User: The target is bacterial small ribosomal subunit protein uS17.

Target sequence: MSETTVERGTRKVRKGTVVSKSGDKSITVRVERRLLHPIYGKVVKTSKKFHAHDEANVAKVGDTVTIMETRPLSKTKRWRLVSVEEK

Starting nanobody, numbered sequentially: QVQLQESGGGLVQAGGSLRLSCAASGSTSHILNWGWYRQAPGKEREQVAGITADGDINYADSVKGRFTISRDNDTVYLQMNSLKPEDTAVYYCAASHNYLDRYTGRMNYWGQGTQVTVSS

Co-folded model of the target and the binder:
Amino acid sequence: MSETTVERGTRKVRKGTVVSKSGDKSITVRVERRLLHPIYGKVVKTSKKFHAHDEANVAKVGDTVTIMETRPLSKTKRWRLVSVEEK
Amino acid sequence: QVQLQESGGGLVQAGGSLRLSCAASGSTSHILNWGWYRQAPGKEREQVAGITADGDINYADSVKGRFTISRDNDTVYLQMNSLKPEDTAVYYCAASHNYLDRYTGRMNYWGQGTQVTVSS
Repeated sequence: MSETTVERGTRKVRKGTVVSKSGDKSITVRVERRLLHPIYGKVVKTSKKFHAHDEANVAKVGDTVTIMETRPLSKTKRWRLVSVEEK
Repeated sequence: QVQLQESGGGLVQAGGSLRLSCAASGSTSHILNWGWYRQAPGKEREQVAGITADGDINYADSVKGRFTISRDNDTVYLQMNSLKPEDTAVYYCAASHNYLDRYTGRMNYWGQGTQVTVSS
């Protein structure tokens, strides 16, 4: 994930891979992040899962997608699908 | 790849109607955004109408109340009523994999265009 600070009015954007779907227009997106280990100085990959809304049900497991921060749609769903990368 | 094919253009008298169609073929499952654009001679291309996969619709102010966009699966329509000579242009269908492209006009795919000519 880029650490780029974005100016006023910009909602956060994440790019990742769809790892699961539910029947309520929900997708789970895994976003990888590369960090430099503070002690050992080597690159460490971590990941985080985001729950996103896919109103049109267009994303499939395995797709690379971009999600954007939105108003909460449920307890855990604060993101929505913005784009699907063409393979 | 997605291919877009417009049809329905032609010559019509002012006050008349035309219905444009845009058939999308190929890898269409990830299209999130469709639009109709037009370009008159000597002018920049402008968005006329847009529709998203989640059903959001927008129109240019110059066509509101006269034009209606709709979508049936991979076919998008533009119903143009009460046509005026200033509506004369080449009309393009466009599609994108990104909801935000409707704000920039940087659509992924474009049709060849269909001529609409409105005579007085």

Reply: All structures and binding outcomes here are computed; none of these binders has been made or tested.

User: The first round puts lysine in place of binder Ser29, tyrosine in place of His30 and arginine in place of Asn98. On the target, Ser29 grazes Val58 and Lys60, His30 hydrogen-bonds to Asp63 and touches Val84, and Asn98 meets Ser83. How does this look for binding?

Reply: Poor; predicted binding deteriorates. No reliable pose emerges to explain why, so the starting nanobody remains the template for further edits.

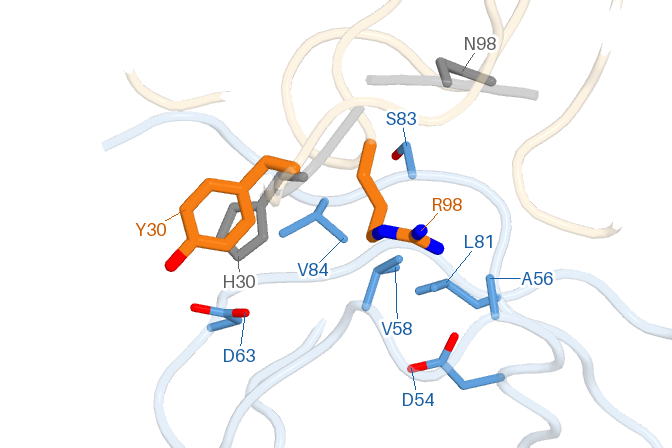
Tyr30 and Arg98 overlaid on the earlier pose near target Asp63, Ser83 and Val84, with old side chains gray, new ones orange and target residues blue. Throughout, dashed lines are the polar contacts of just the one model drawn; some don't hold up in repeat predictions, and the text doesn't count them.

User: Binder Ala53 brushes target Ala56, and binder Asp54 rests against target Glu55. Do methionine in place of Ala53 and tyrosine in place of Asp54 tighten or loosen the complex?

Reply: They loosen the modelled complex. The pose is uncertain, leaving the cause open.

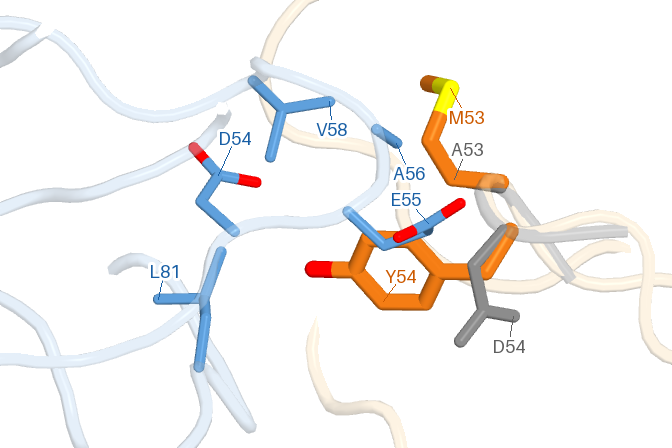
Met53 and Tyr54 overlaid on the earlier pose near target Glu55 and Ala56.

User: Next come arginine in place of His30, which contacts target Asp63 and Val84, and glutamine in place of Thr52, which has no lasting contact. How does this rank against the template?

Reply: Far above it in predicted binding, and it becomes the template. Arg30 forms a salt bridge with target Asp63 and lies against Val58, Val84 and the like-charged Lys60. Gln52 stays unengaged, so the new charge pairing is the likelier cause, though it is not isolated.

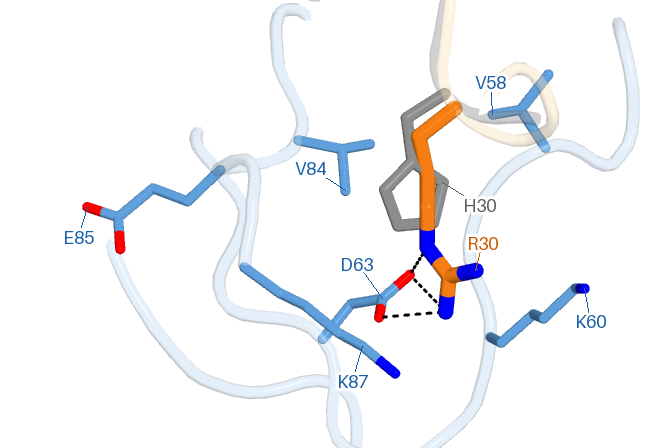
Arg30 among target Val58, Lys60, Asp63 and Val84.

User: Binder Ser29 grazes target Val58, His97 hydrogen-bonds to target Glu86 and the Val84 backbone, and Asn98 touches target Ser83. How do arginines in place of Ser29 and His97, with serine in place of Asn98, look?

Reply: Promising: predicted binding improves, and all three carry forward. Arg29 pairs with target Asp63, despite nearby Lys60, and Arg97 with Glu86. Arg29, Arg97, Ser98 and Arg30 gain hydrogen bonds to the target backbone at Val58, Val84, Val82 and Glu85, respectively. These polar links plausibly share the credit.

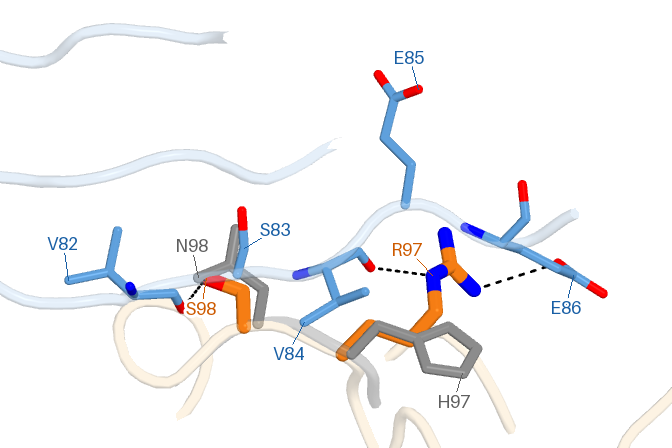
Arg97 and Ser98 along target Val82 to Glu86.

User: Does lysine in place of Arg97, which holds target Val84 and Glu86, tighten or loosen the complex?

Reply: It greatly loosens the modelled complex. The Glu86 salt bridge survives, but the Val84 hydrogen bonds and packing vanish, suggesting that charge alone is insufficient.

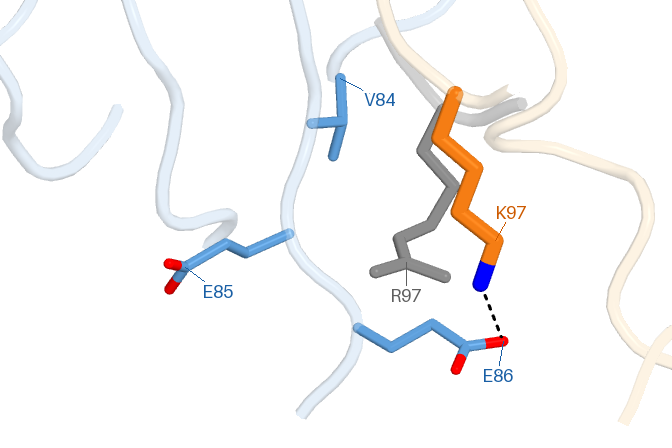
Lys97 near target Val84 and Glu86.

User: Binder Ser98 contacts target Val82 and Ser83, while Tyr99 lies against target Leu81 and Val82. Where do tyrosine in place of Ser98 and isoleucine in place of Tyr99 rank?

Reply: Far below the template in predicted binding. Without a dependable pose, neither edit can be singled out.

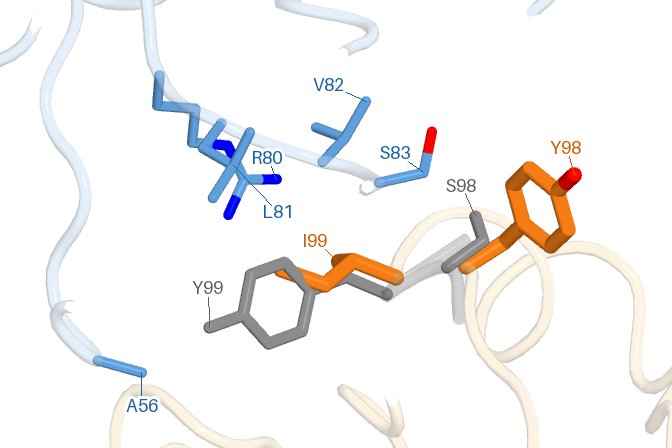
Tyr98 and Ile99 near target Leu81, Val82 and Ser83.

User: How does asparagine in place of Tyr99, the neighbor of target Leu81 and Val82, look alone?

Reply: Very poor; predicted binding falls sharply. Asn99 keeps the backbone pairing with Val82 and hydrogen-bonds to target Arg80, but loses Leu81. A small amide apparently cannot replace the ring's packing.

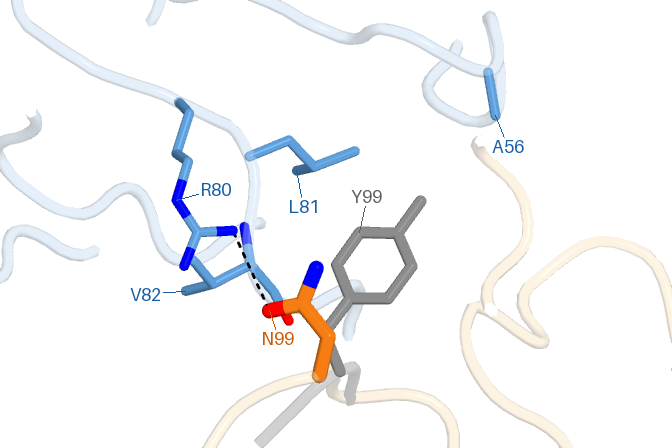
Asn99 near target Arg80, Leu81 and Val82.

User: Now histidine goes in place of Arg30, phenylalanine in place of Leu32 and asparagine in place of Arg97. On the target, Arg30 contacts Asp63, Val84, Glu85 and Lys87; Leu32 meets Val58 and Ser83; Arg97 holds Val84 and Glu86. Tighter or looser?

Reply: Looser, in the model. Phe32 additionally reaches target Leu81 and Val84, but both arginines' salt bridges disappear, probably outweighing the extra packing.

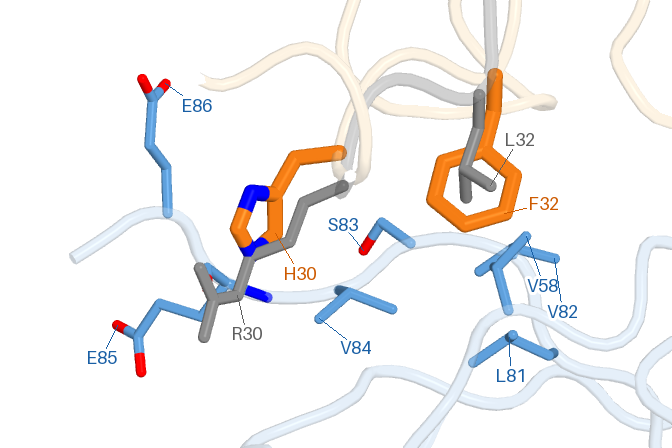
His30 and Phe32 near target Val58, Leu81 and Val84.

User: Binder Leu32 touches target Val58 and Ser83, and binder Asp54 touches target Glu55. Where do histidine in place of Leu32 and proline in place of Asp54 rank?

Reply: Far below the template, by prediction. Added polarity or a constrained loop might be responsible, but the pose is too uncertain to tell.

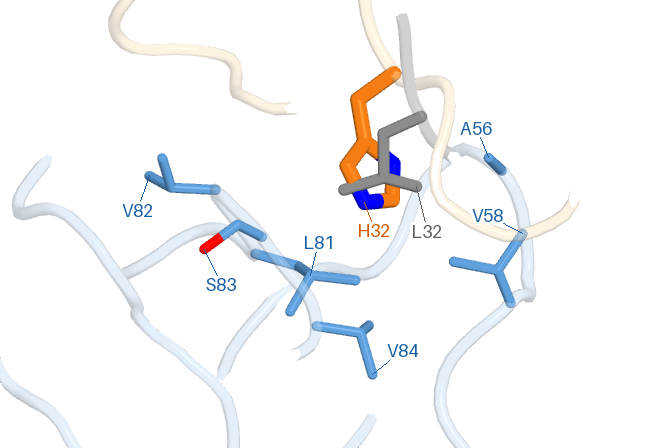
His32 near target Val58 and Ser83.

User: How do tyrosine in place of the unengaged Gln52 and threonine in place of binder Asp54, beside target Glu55, look?

Reply: Unremarkable, with predicted binding about unchanged, so the template stays. Thr54 still meets Glu55, and Tyr52 finds no steady partner.

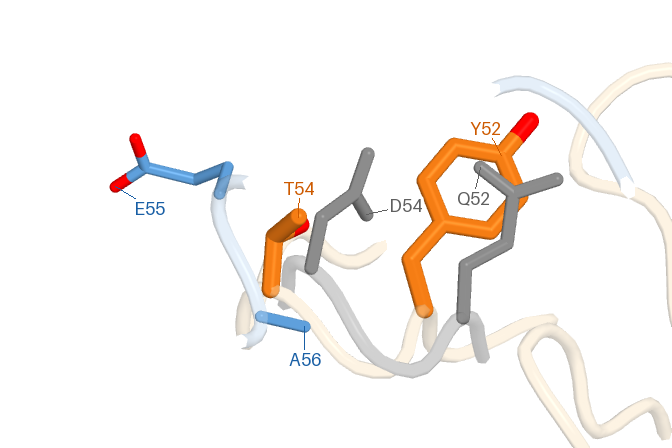
Tyr52 and Thr54 with target Glu55 and Ala56.

User: This round puts arginine in place of Ala53, glycine in place of Arg97 and phenylalanine in place of Leu100. On the target, Ala53 brushes Ala56, Arg97 holds Val84 and Glu86, and Leu100 covers Met68 and Val82. Does the complex tighten or loosen?

Reply: It loosens greatly in the model. Arg53 reaches target Ala56 and Val58, and Phe100 keeps leucine's partners, but Gly97 only skims the target, while binder Ser98 and Tyr99 lose contacts. Flexible glycine may unsettle the whole loop.

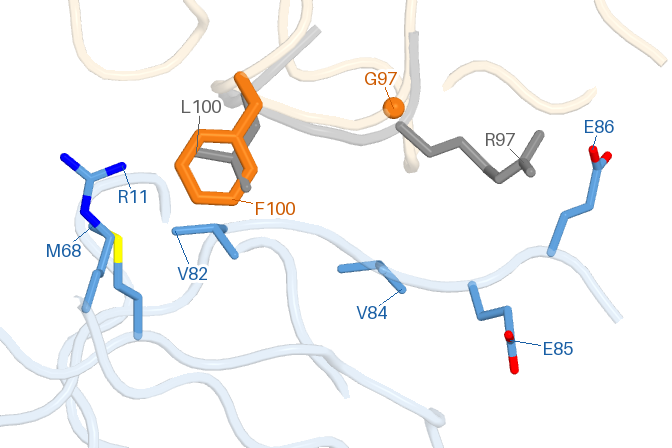
Gly97 and Phe100 with target Met68, Val82 and Val84.

User: Where does threonine in place of Tyr99, which covers target Leu81 and Val82, rank?

Reply: Below the template in predicted binding. Thr99 hydrogen-bonds to the Val82 backbone but seems too short to supply tyrosine's packing.

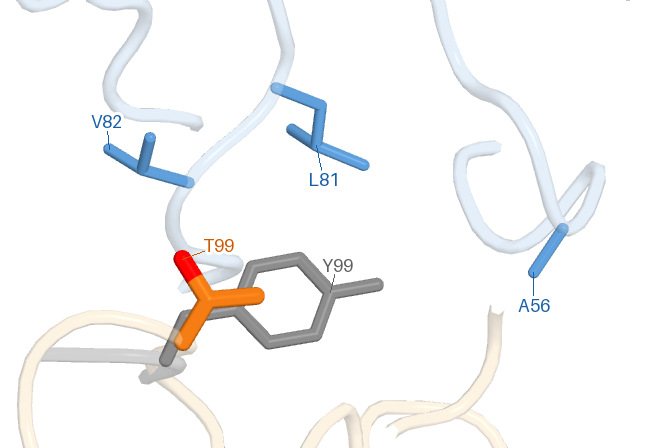
Thr99 near target Leu81 and Val82.

User: How does lysine in place of Arg30, which contacts target Asp63, Val84, Glu85 and Lys87, look?

Reply: Promising: predicted binding improves, making this the template. Lys30 keeps the first three partners and gains packing on target Glu86 and a hydrogen bond to its backbone. Its compact charged tip may fit these backbone oxygens better.

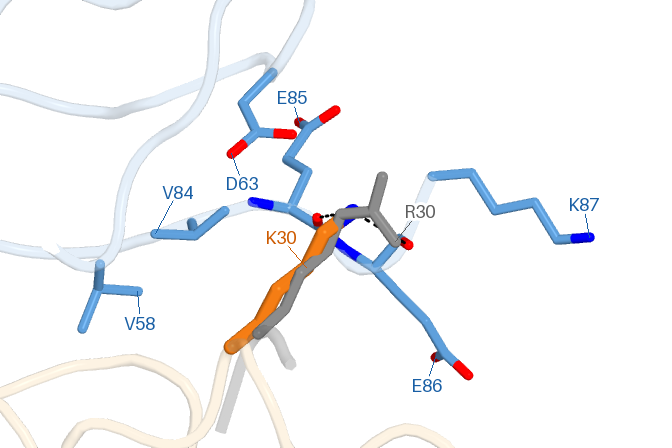
Lys30 among target Asp63, Val84, Glu85 and Glu86.

User: Does methionine in place of Tyr99, against target Leu81 and Val82, tighten or loosen the complex?

Reply: It loosens the modelled complex. Met99 retains only the backbone pairing with Val82, and binder Lys30 loses its salt bridge. Hydrophobicity without the ring's shape seems inadequate.

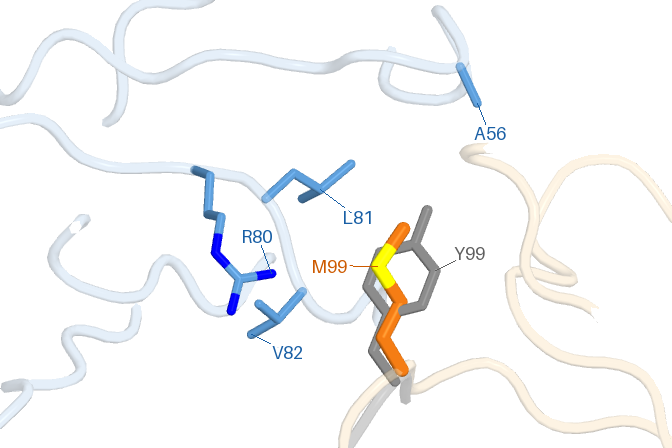
Met99 near target Leu81 and Val82.

User: Next are glutamine in place of Arg29, asparagine in place of Leu32 and phenylalanine in place of Tyr103. On the target, Arg29 contacts Val58, Lys60 and Asp63; Leu32 meets Val58 and Ser83; Tyr103 grazes Thr4. Where does this rank?

Reply: Far below the template, by prediction. Losing a charge and a nonpolar side chain could matter, but no trustworthy pose supports an explanation.

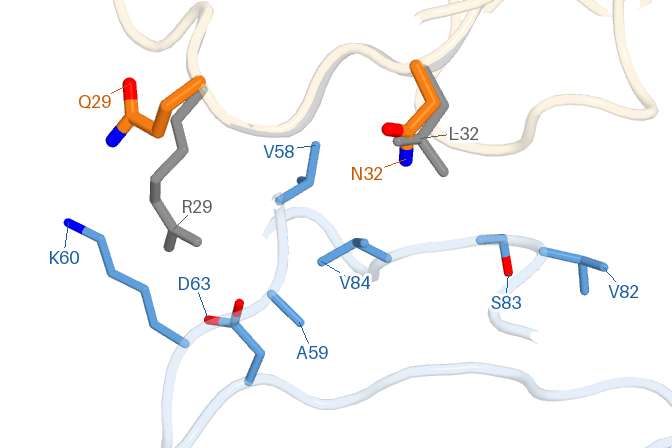
Gln29 and Asn32 overlaid on the earlier pose near target Val58, Asp63 and Ser83.

User: Binder Lys30 contacts target Asp63 and Val84 through Glu86, binder Asp56 is unengaged, and Tyr109 brushes target Glu86. How do arginine in place of Lys30, tyrosine in place of Asp56 and isoleucine in place of Tyr109 look?

Reply: Very poor; predicted binding drops steeply. Arg30 and Ile109 miss Glu86, Tyr56 finds no partner, and binder Arg97 loses some hold on target Val84. The earlier comparison of lysine with arginine suggests that the reversal contributes.

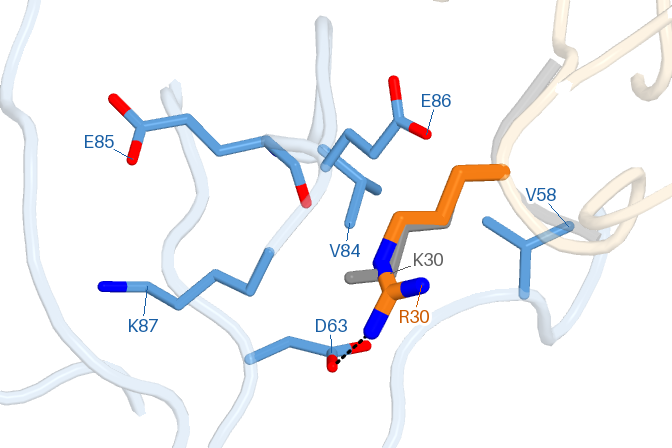
Arg30 near target Asp63, Val84 and Glu86.

User: Do phenylalanine in place of Leu100, against target Met68 and Val82, and leucine in place of the unengaged Arg102 tighten or loosen the complex?

Reply: They loosen it in the model. Phe100 keeps the same partners and Leu102 gains none, so the contacts offer no explanation.

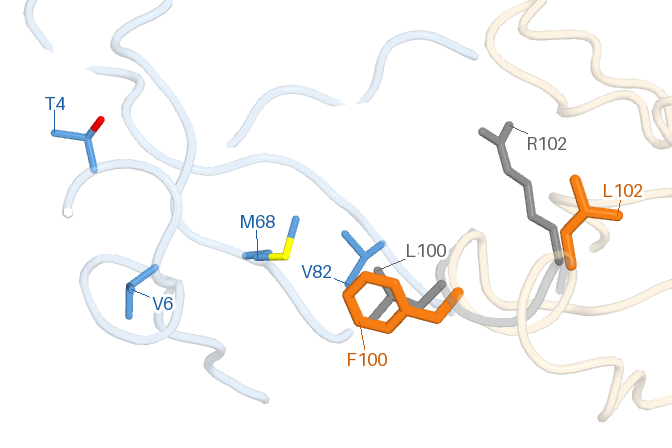
Phe100 and Leu102 with target Met68 and Val82.

User: Where does threonine in place of Ile57, which has no lasting target contact, rank?

Reply: About level in predicted binding, probably because Thr57 is equally uninvolved. The template stays.

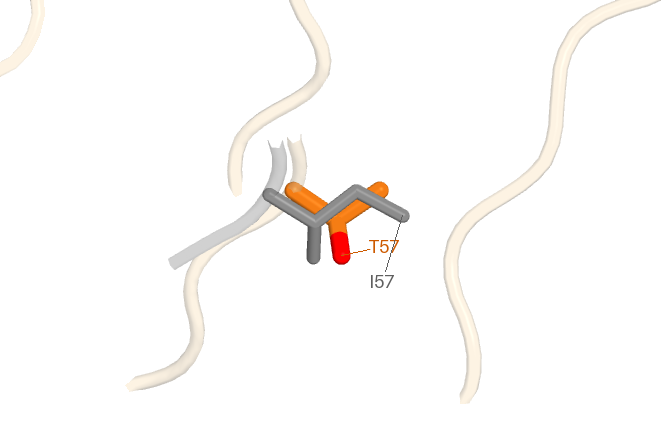
Thr57, with no target residue near enough to draw.

User: Binder Leu32 meets target Val58 and Ser83, binder Asp56 is unengaged, and Tyr103 grazes target Thr4. How do threonine in place of Leu32, glutamate in place of Asp56 and histidine in place of Tyr103 look?

Reply: Poor; predicted binding deteriorates. Thr32 keeps Val58 but loses Ser83, and neither Glu56 nor His103 engages the target. Reduced packing may contribute.

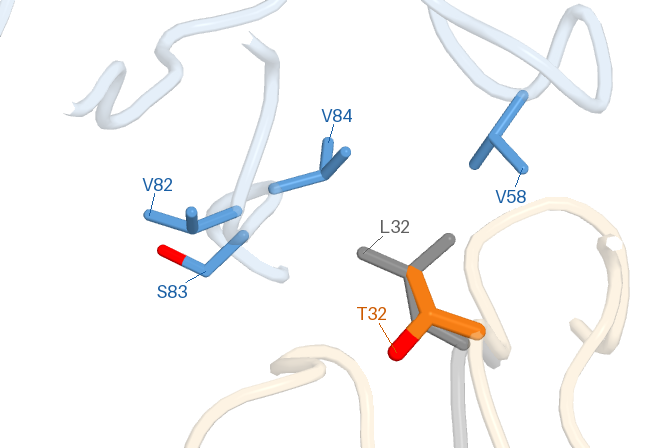
Thr32 near target Val58 and Ser83.

User: Which design is best overall, and what does this target want?

Reply: The best is the template from round thirteen: QVQLQESGGGLVQAGGSLRLSCAASGSTRKILNWGWYRQAPGKEREQVAGIQADGDINYADSVKGRFTISRDNDTVYLQMNSLKPEDTAVYYCAASRSYLDRYTGRMNYWGQGTQVTVSS

It carries Arg29, Lys30, Gln52, Arg97 and Ser98. Its predicted binding is far better than the starting nanobody's, with moderate confidence in the interface.

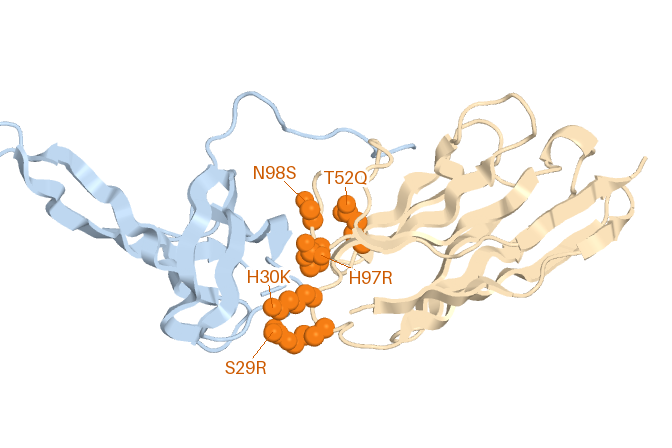
The final complex, with the target pale blue, the binder pale orange and the changed side chains as orange spheres.

The predictions favor long, positive side chains at binder positions 29, 30 and 97 that pair with target Asp63 or Glu86 while also hydrogen-bonding to the target backbone. Shape matters alongside charge: lysine is preferred at 30 and arginine at 97. They also favor binder Tyr99, which covers target Leu81 and Val82 while pairing with that strand's backbone.

Less certainly, because these edits come in groups, they favor leucine at 32 against target Val58 and Ser83, a small serine at 98, and leucine at 100 against target Met68 and Val82. They argue against shortening binder Arg97, removing the ring at 99 and, more tentatively, making position 32 polar.